A nanobody against a Sporomusaceae PIN domain protein

The starting design is a nanobody modelled against a mostly helical surface of its target, a predicted nucleic acid-binding PIN domain protein from Sporomusaceae.

Target sequence: MRLWTYISTRFSHVALDTACFIYVFEDHPSYAGPVQELLQAINAGKIACTSSVLVFLECLVQPYKLENYSAAITCQRFLHLLNINYKAVDERIAVQAACLRATYNVKPMDAIHLATAIASGAKAFVTNDKELKRVANEIAVVILDDYCDEGHQ

Starting nanobody: QVQLQESGGGLVQAGGSLRLSCTVSGRIRSLSTMGWFRQAAGKGREFVAAMIWAINKTYHTDSVKGRFTISKDSAKNTMYLQMNSLKPEDTAVYYCAHSSEVIEVYLEEEYDNWGQGTQVTVSS

Predicted structure:
Amino acid sequence: MRLWTYISTRFSHVALDTACFIYVFEDHPSYAGPVQELLQAINAGKIACTSSVLVFLECLVQPYKLENYSAAITCQRFLHLLNINYKAVDERIAVQAACLRATYNVKPMDAIHLATAIASGAKAFVTNDKELKRVANEIAVVILDDYCDEGHQ
Amino acid sequence: QVQLQESGGGLVQAGGSLRLSCTVSGRIRSLSTMGWFRQAAGKGREFVAAMIWAINKTYHTDSVKGRFTISKDSAKNTMYLQMNSLKPEDTAVYYCAHSSEVIEVYLEEEYDNWGQGTQVTVSS
């Protein structure tokens, strides 16, 4: 079953981990395709999507390190073209992130992404980090790797 | 390196339709921008339509909105321009264009590769 079909039949609103965007930027041989199909469904309005504004931070580190300002501009343009609500980190999200870190021992950036997803009403969090399954009591976790090879069809 | 080949041009009466194709012989990257431009005799090349390949985000110039539709067939590495309700003003050489980046779609100088063009002539 394709990733976007699975998600659209079960969830009206999702959040994406930064890795999803990175796979597209890098043309990842296994994960870029499934994520592109999901992003097409989001842009068509079939699935609502919210992600943290910190996606910009994480996506821009590598271009800035390489002083590849053209790539940085391209990355920002791409992110702005998506029908995604990029949610700022406010006190409510920071407090929720602290709670998630304390309860599940997730890394700070992961906690902020998850807290943003929960605060925005997203029903699923899409990632390829299998360690994040431990937060499944808080939000459904969809692992990209489960939809590779068979999900491209 | 991406190579582009247009087809589907020709002579058509006003009110008629044509579908242009642009076949790509190289790998189209996820962040590629594909565009259609046209150049009427004695005029500069102008933007018609574009798409961001990975996400099917499309753009059309105002004068063709509602009449022209850009689309793709990823399996065939092909972009299309469906042109309906054609007017004599649409007479031009139509070029497909490619950038390996997400760009300002209406700026022709940001595209890296161009096809040879195909003539569309709309008679009154």
């Amino acid at each position: 079953m394709r990733l976007w079909t699975y998600i659209s039949t079960r969830f009206s609103h999702v959040a994406l981990d930064t890795a999803c965007f990175i796979y597209v930027f890098e043309d990842h041989p296994s994960y870029a395709g499934p994520v592109q199909e999901l992003l097409q469904a989001i842009n068509a309005g079939k699935i609502a999507c919210t992600s943290s504004v910190l996606v910009f931070l994480e996506c821009l580190v590598q271009p800035y390190k390489l002083e590849n300002y053209s790539a940085a501009i391209t990355c920002q343009r791409f992110l702005h073209l998506l029908n995604i609500n990029y949610k700022a980190v406010d006190e409510r999200i920071a407090v929720q992130a602290a709670c998630l870190r304390a309860t599940y021992n997730v890394k700070p950036m992961d906690a902020i992404h998850l807290a943003t997803a929960i605060a925005s009403g997203a029903k699923a969090f899409v990632t390829n980090d299998k360690e994040l399954k431990r937060v499944a009591n808080e939000i459904a976790v969809v692992i990209l790797d489960d939809y590779c090879d068979e999900g491209h069809q | 390196q991406v190579q582009l080949q247009e087809s589907g041009g020709g002579l058509v009466q006003a009110g008629g339709s044509l579908r242009l194709s642009c076949t790509v012989s190289g790998r189209i990257r996820s962040l590629s921008t594909m565009g259609w431009f046209r150049q009427a005799a004695g005029k500069g090349r102008e933007f018609v339509a574009a798409m961001i390949w990975a996400i099917n985000k499309t753009y059309h110039t105002d004068s063709v909105k509602g009449r022209f539709t850009i689309s793709k067939d990823s399996a065939k590495n092909t972009m299309y321009l469906q042109m309906n309700s054609l007017k004599p003003e649409d007479t031009a050489v139509y070029y497909c264009a490619h950038s390996s980046e997400v760009i300002e779609v209406y700026l022709e100088e940001e595209y890296d590769n161009w096809g040879q063009g195909t003539q569309v002539t709309v008679s009154s």

Numbering is sequential along each chain and follows no antibody scheme. In CDR1, R29 pairs with target D27, S30 hydrogen-bonds to target D27 and Q36, and L31 rests against target F25 and F78. CDR2 sets I52, A54, I55 and N56 against two target helices. In CDR3, V102 and E104 both meet target R77. All structures and outcomes here are computed predictions, not measurements.

1. What do K57A, E101L and I103P do to the starting design, the initial baseline? Prediction: They make a far poorer predicted binder and are dropped. The original residues only graze target L81, T74 and R77, respectively, yet the variant has no reliable modelled placement. Such light contacts do not explain the loss, though proline may distort CDR3.

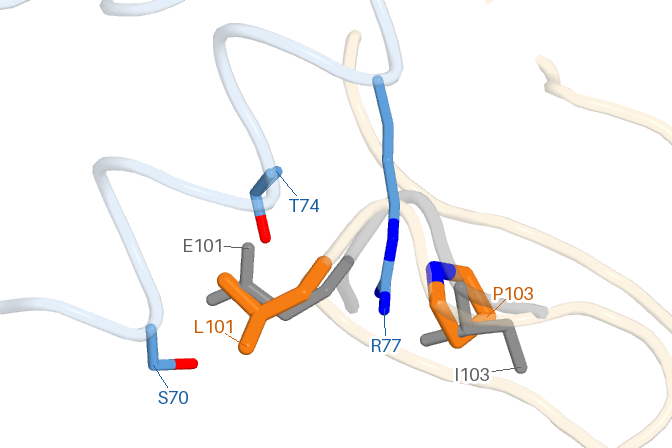
E101L and I103P near target S70, T74 and R77, with old side chains gray, new ones orange and target residues blue. The close-ups each come from a single predicted structure, whose polar contacts are dashed; the text goes by what most predictions agree on, which may be fewer bonds.

2. How does L31W in CDR1 fare? Prediction: The variant is predicted to bind more weakly, so leucine stays. L31 lies against target F25 and F78, whereas the tryptophan variant cannot be placed with confidence. Its double ring may be too bulky for this aromatic patch.

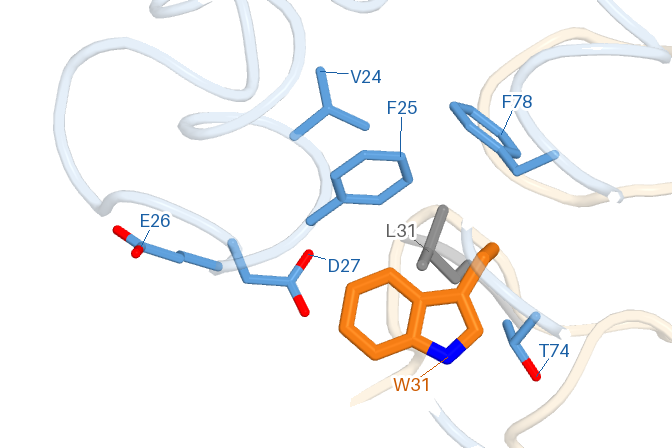
L31W beside target F25, T74 and F78.

3. What follows from R29W, A54V and E101N? Prediction: This is a poorer predicted binder, and the baseline stands. Tryptophan removes the charge that R29 offers target D27, while valine adds branching where A54 fits against target Q36 and bonds through its backbone to target Q40. The new contacts are uncertain, and no single change can be blamed.

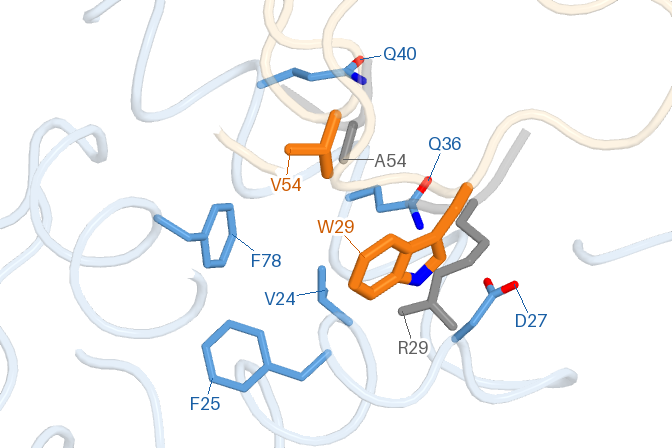
A54V and R29W with target D27, Q36 and Q40.

4. What happens when CDR2 takes A54G, I55A and Y59S? Prediction: Binding is predicted to be much weaker, and none is kept. The variant has no dependable pose. Baseline I55 nestles among target L39, F78 and L82, so shortening it plausibly sacrifices hydrophobic packing. Trimming A54 beside target Q36 and Y59 near target L81 could also contribute.

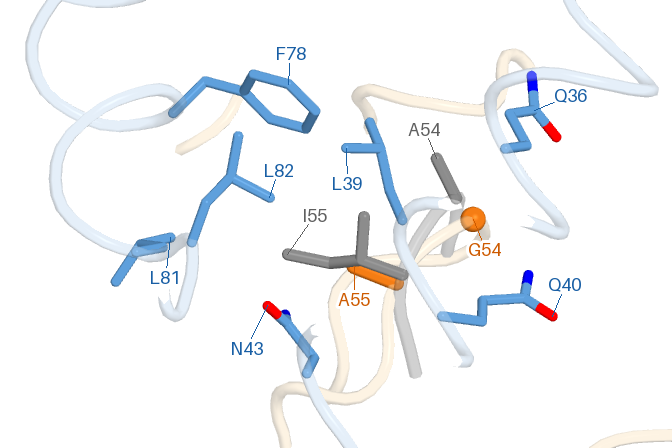
I55A and A54G, overlaid on the baseline pose, with target Q36, L39, F78 and L82.

5. How does E104W in CDR3 compare with the baseline? Prediction: It is a much poorer predicted binder and is set aside. E104 forms a salt bridge with target R77, which neutral tryptophan cannot do. With the variant's placement unresolved, either the lost charge or the added bulk could be responsible.

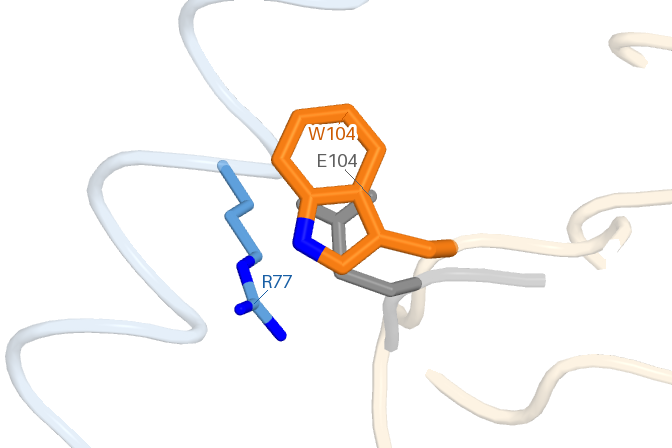
E104W beside target R77.

6. What is the effect of S100N in CDR3? Prediction: The variant is predicted to bind more tightly and becomes the baseline. Neither serine nor asparagine holds a lasting contact with the target, but neighboring binder E101 gains a hydrogen bond to target S70. The benefit may therefore be indirect, through the shape of the loop.

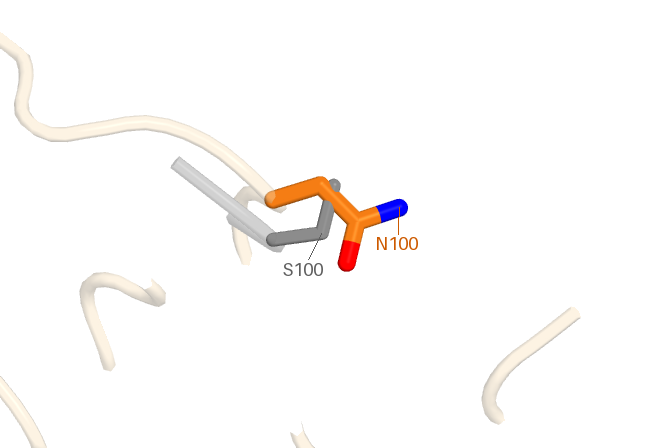
S100N, with no target residue near enough to draw.

7. Where do R29Y, Y59N and I103V leave the design? Prediction: It is a poorer predicted binder, so all three are discarded. Tyrosine cannot reproduce the salt bridge from R29 to target D27, while Y59 and I103 only brush target L81 and R77. No trustworthy pose emerges to show which replacement fits badly.

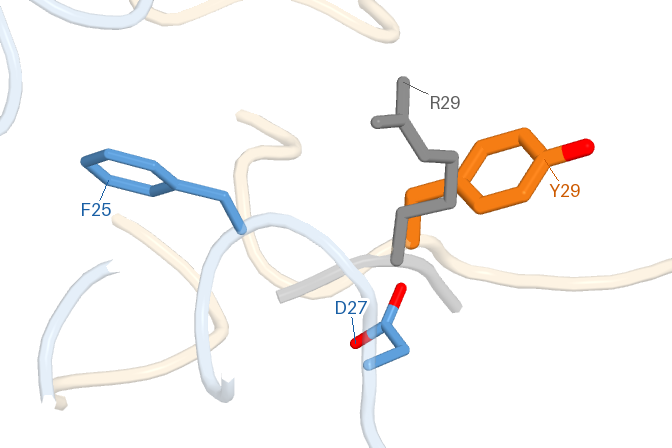
R29Y near target F25 and D27.

8. What comes of R27K, A54Y and I55L? Prediction: The variant is predicted to bind far more weakly and is not kept. In the baseline, binder R27 pairs with target D27, A54 lies against target Q36 and F78, and I55 meets target L39, F78 and L82. The variant's arrangement is uncertain. Tyrosine may crowd the alanine site, though the two conservative changes could matter too.

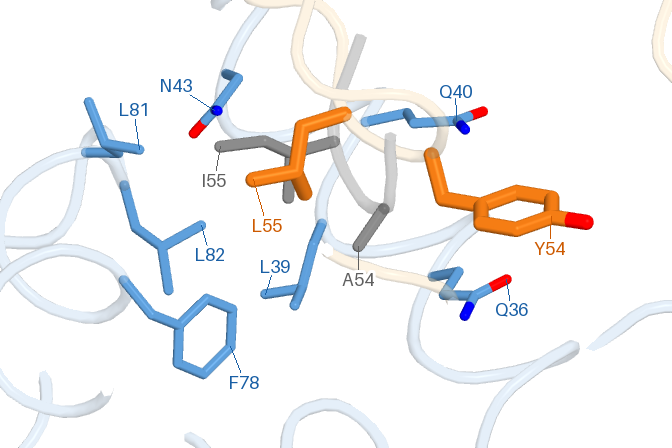
I55L and A54Y among target Q36, L39, Q40, F78 and L82.

9. How does the design respond to V102Q in CDR3? Prediction: It becomes a far poorer predicted binder, and valine remains. V102 sits against target T74, R77 and F78, with a backbone hydrogen bond to R77. Glutamine yields no convincing placement, perhaps because its polar amide is costly to bury beside F78.

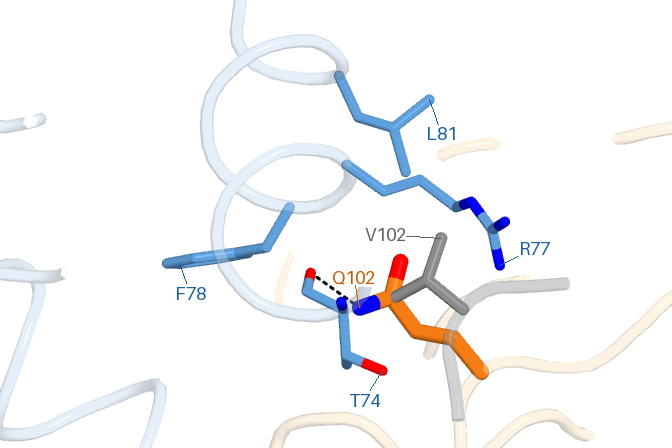
V102Q with target T74, R77, F78 and L81.

10. What do R29H, L31M and V102I do together? Prediction: They give a better predicted binder, and all enter the baseline. H29 rests against target D27 in place of the salt bridge. M31 keeps target F25, T74 and F78 and adds V24, while I102 retains valine's contacts and reaches target L81. Nearby, binder S30 trades its backbone bond to target D27 for packing, I55 gains target L81, and A54 loses target F78. Fuller hydrophobic packing is a plausible cause, but no change is isolated here.

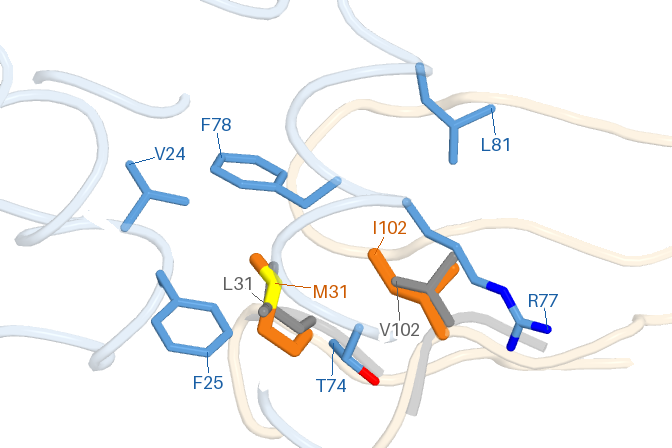
V102I and L31M with target V24, F25, T74, R77, F78 and L81.

11. What does I55R do in CDR2? Prediction: Much weaker binding is predicted, so isoleucine stays. I55 now contacts target L39, F78, L81 and L82, all hydrophobic. The arginine variant cannot be positioned reliably, probably because this patch offers its charge no partner.

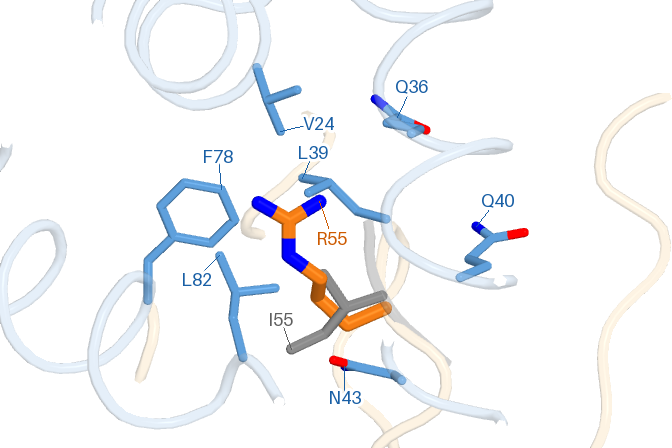
I55R, overlaid on the baseline pose, near target L39, F78 and L82.

12. Does Y59F in CDR2 make a difference? Prediction: The variant is predicted to bind more tightly, and F59 is carried forward. Both rings only skim target L81, so the contacts leave the gain unexplained. Removing a hydroxyl near a nonpolar side chain may help.

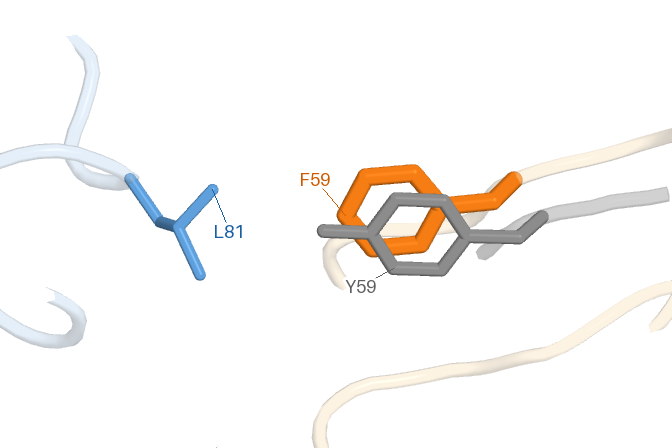
Y59F beside target L81.

13. How do N56G, E101N and Y106E fare? Prediction: The result is a better predicted binder and the new baseline. G56 gives up most of asparagine's contact with target Q40, N101 loses the hydrogen bond to target S70, and position 106 has no stable contact either way. Elsewhere, binder S30 gains a hydrogen bond to the backbone of target V24, and I103 settles against target R77 as E104 loses its salt bridge. The loops may be reseating, though the responsible change is unknown.

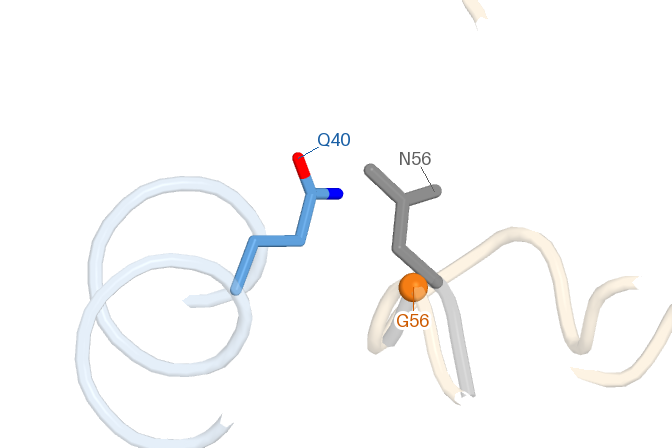
N56G beside target Q40.

14. What happens with M31L alone? Prediction: It is predicted to bind more weakly, so methionine is retained. Leucine keeps target F25 and F78 but loses T74, and binder S30 loses its bond to the backbone of target V24. Methionine's longer, flexible side chain seems to seat CDR1 better.

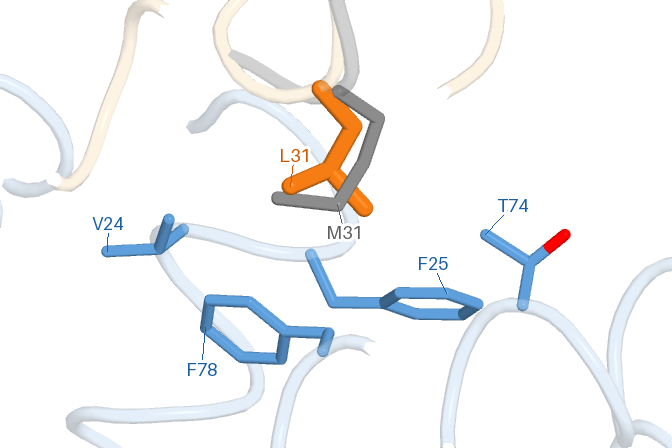
M31L with target V24, F25, T74 and F78.

15. How does I55R behave on the current baseline? Prediction: It is again a far poorer predicted binder and is dropped. Here I55 adds a backbone hydrogen bond with target N43 to its hydrophobic contacts, while arginine gives no credible pose. The repeated result suggests that this site needs a nonpolar side chain.

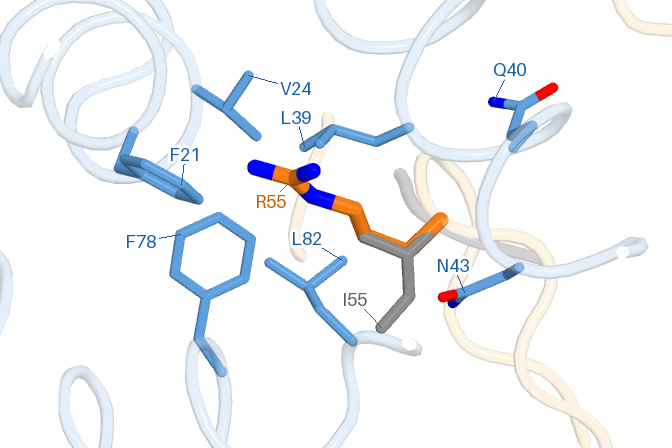
I55R, overlaid on the baseline pose, with target L39, N43, F78 and L82.

16. What results from H29R, M31L and I103P? Prediction: Binding is predicted to be far weaker, and the baseline holds. R29 regains its salt bridge to target D27 and L31 keeps methionine's partners, but P103 nearly loses target R77. Binder S30 swaps packing for a backbone bond at target D27 and loses its bond to target V24, while I55 loses its bond to target N43. Leucine is unfavorable alone, and proline may add to the cost.

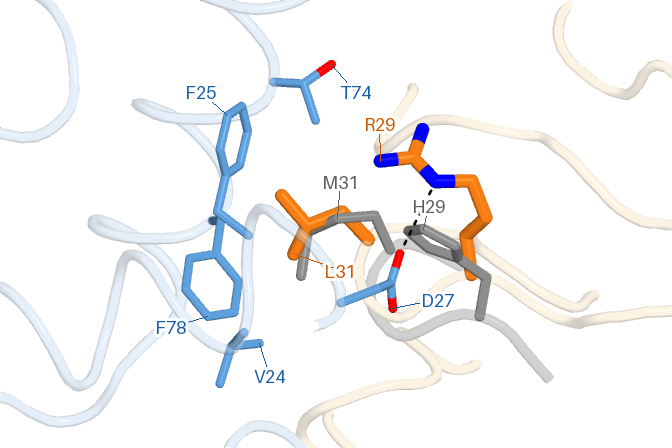
M31L and H29R near target F25, D27, T74 and F78.

17. What is the outcome of R27K, S30Y and A54L? Prediction: The variant is a much poorer predicted binder and is not adopted. Binder K27 loses arginine's salt bridge to target D27. Y30 keeps the bond to target V24 but loses those to target D27 and Q36. L54 adds packing with target V24 and a backbone bond to target Q36, yet neighboring I55 loses target L39 and N43. The larger side chains may displace the loops.

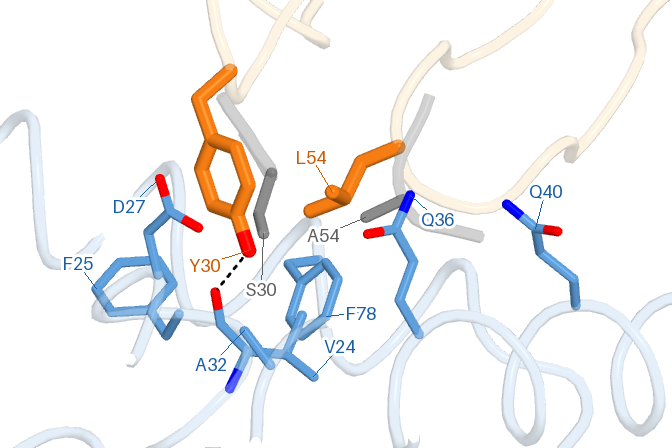
S30Y and A54L with target V24, D27, Q36 and Q40.

The best design overall is variant 13, carrying R29H, L31M, N56G, Y59F, S100N, E101N, V102I and Y106E. It is predicted to bind far more tightly than the start, with a confidently modelled interface.

Final sequence: QVQLQESGGGLVQAGGSLRLSCTVSGRIHSMSTMGWFRQAAGKGREFVAAMIWAIGKTFHTDSVKGRFTISKDSAKNTMYLQMNSLKPEDTAVYYCAHSNNIIEVELEEEYDNWGQGTQVTVSS

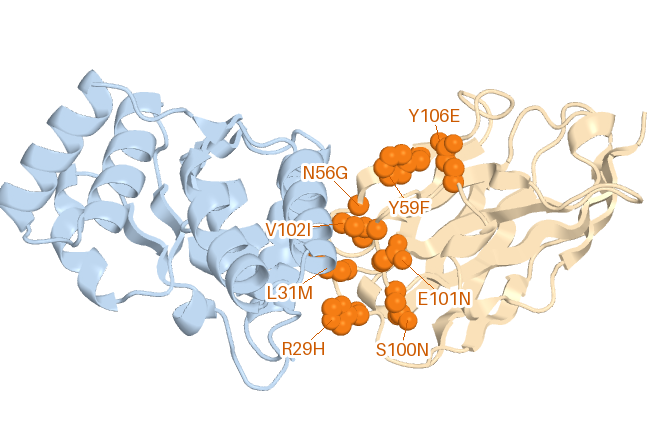
The whole final complex, with the target pale blue, the binder pale orange and side chains that differ from the start as orange spheres.

For this target, the predictions favor medium-sized hydrophobic side chains gathered around target F78: methionine at binder position 31 and isoleucine at 55 and 102, with I52 and K57 against target L81. At the polar edge, they favor small residues, with binder S30 bonding to target V24, D27 and Q36, and A54 fitting against target Q36 and Q40. Binder R27 and H29 meet target D27, and I103 covers target R77. Single changes support binder M31, F59 and N100, whereas the evidence for positions 27, 29, 30, 54 and 103 comes from combinations.

The predictions disfavor tryptophan at binder 31 or 104, arginine at 55 and glutamine at 102. Less certainly, they argue against bulk at 30 or 54 and proline at 103. The starting salt bridges from binder R29 and E104 both disappear in improved variants, suggesting that a close hydrophobic fit bordered by hydrogen bonds matters more than keeping every charge pair.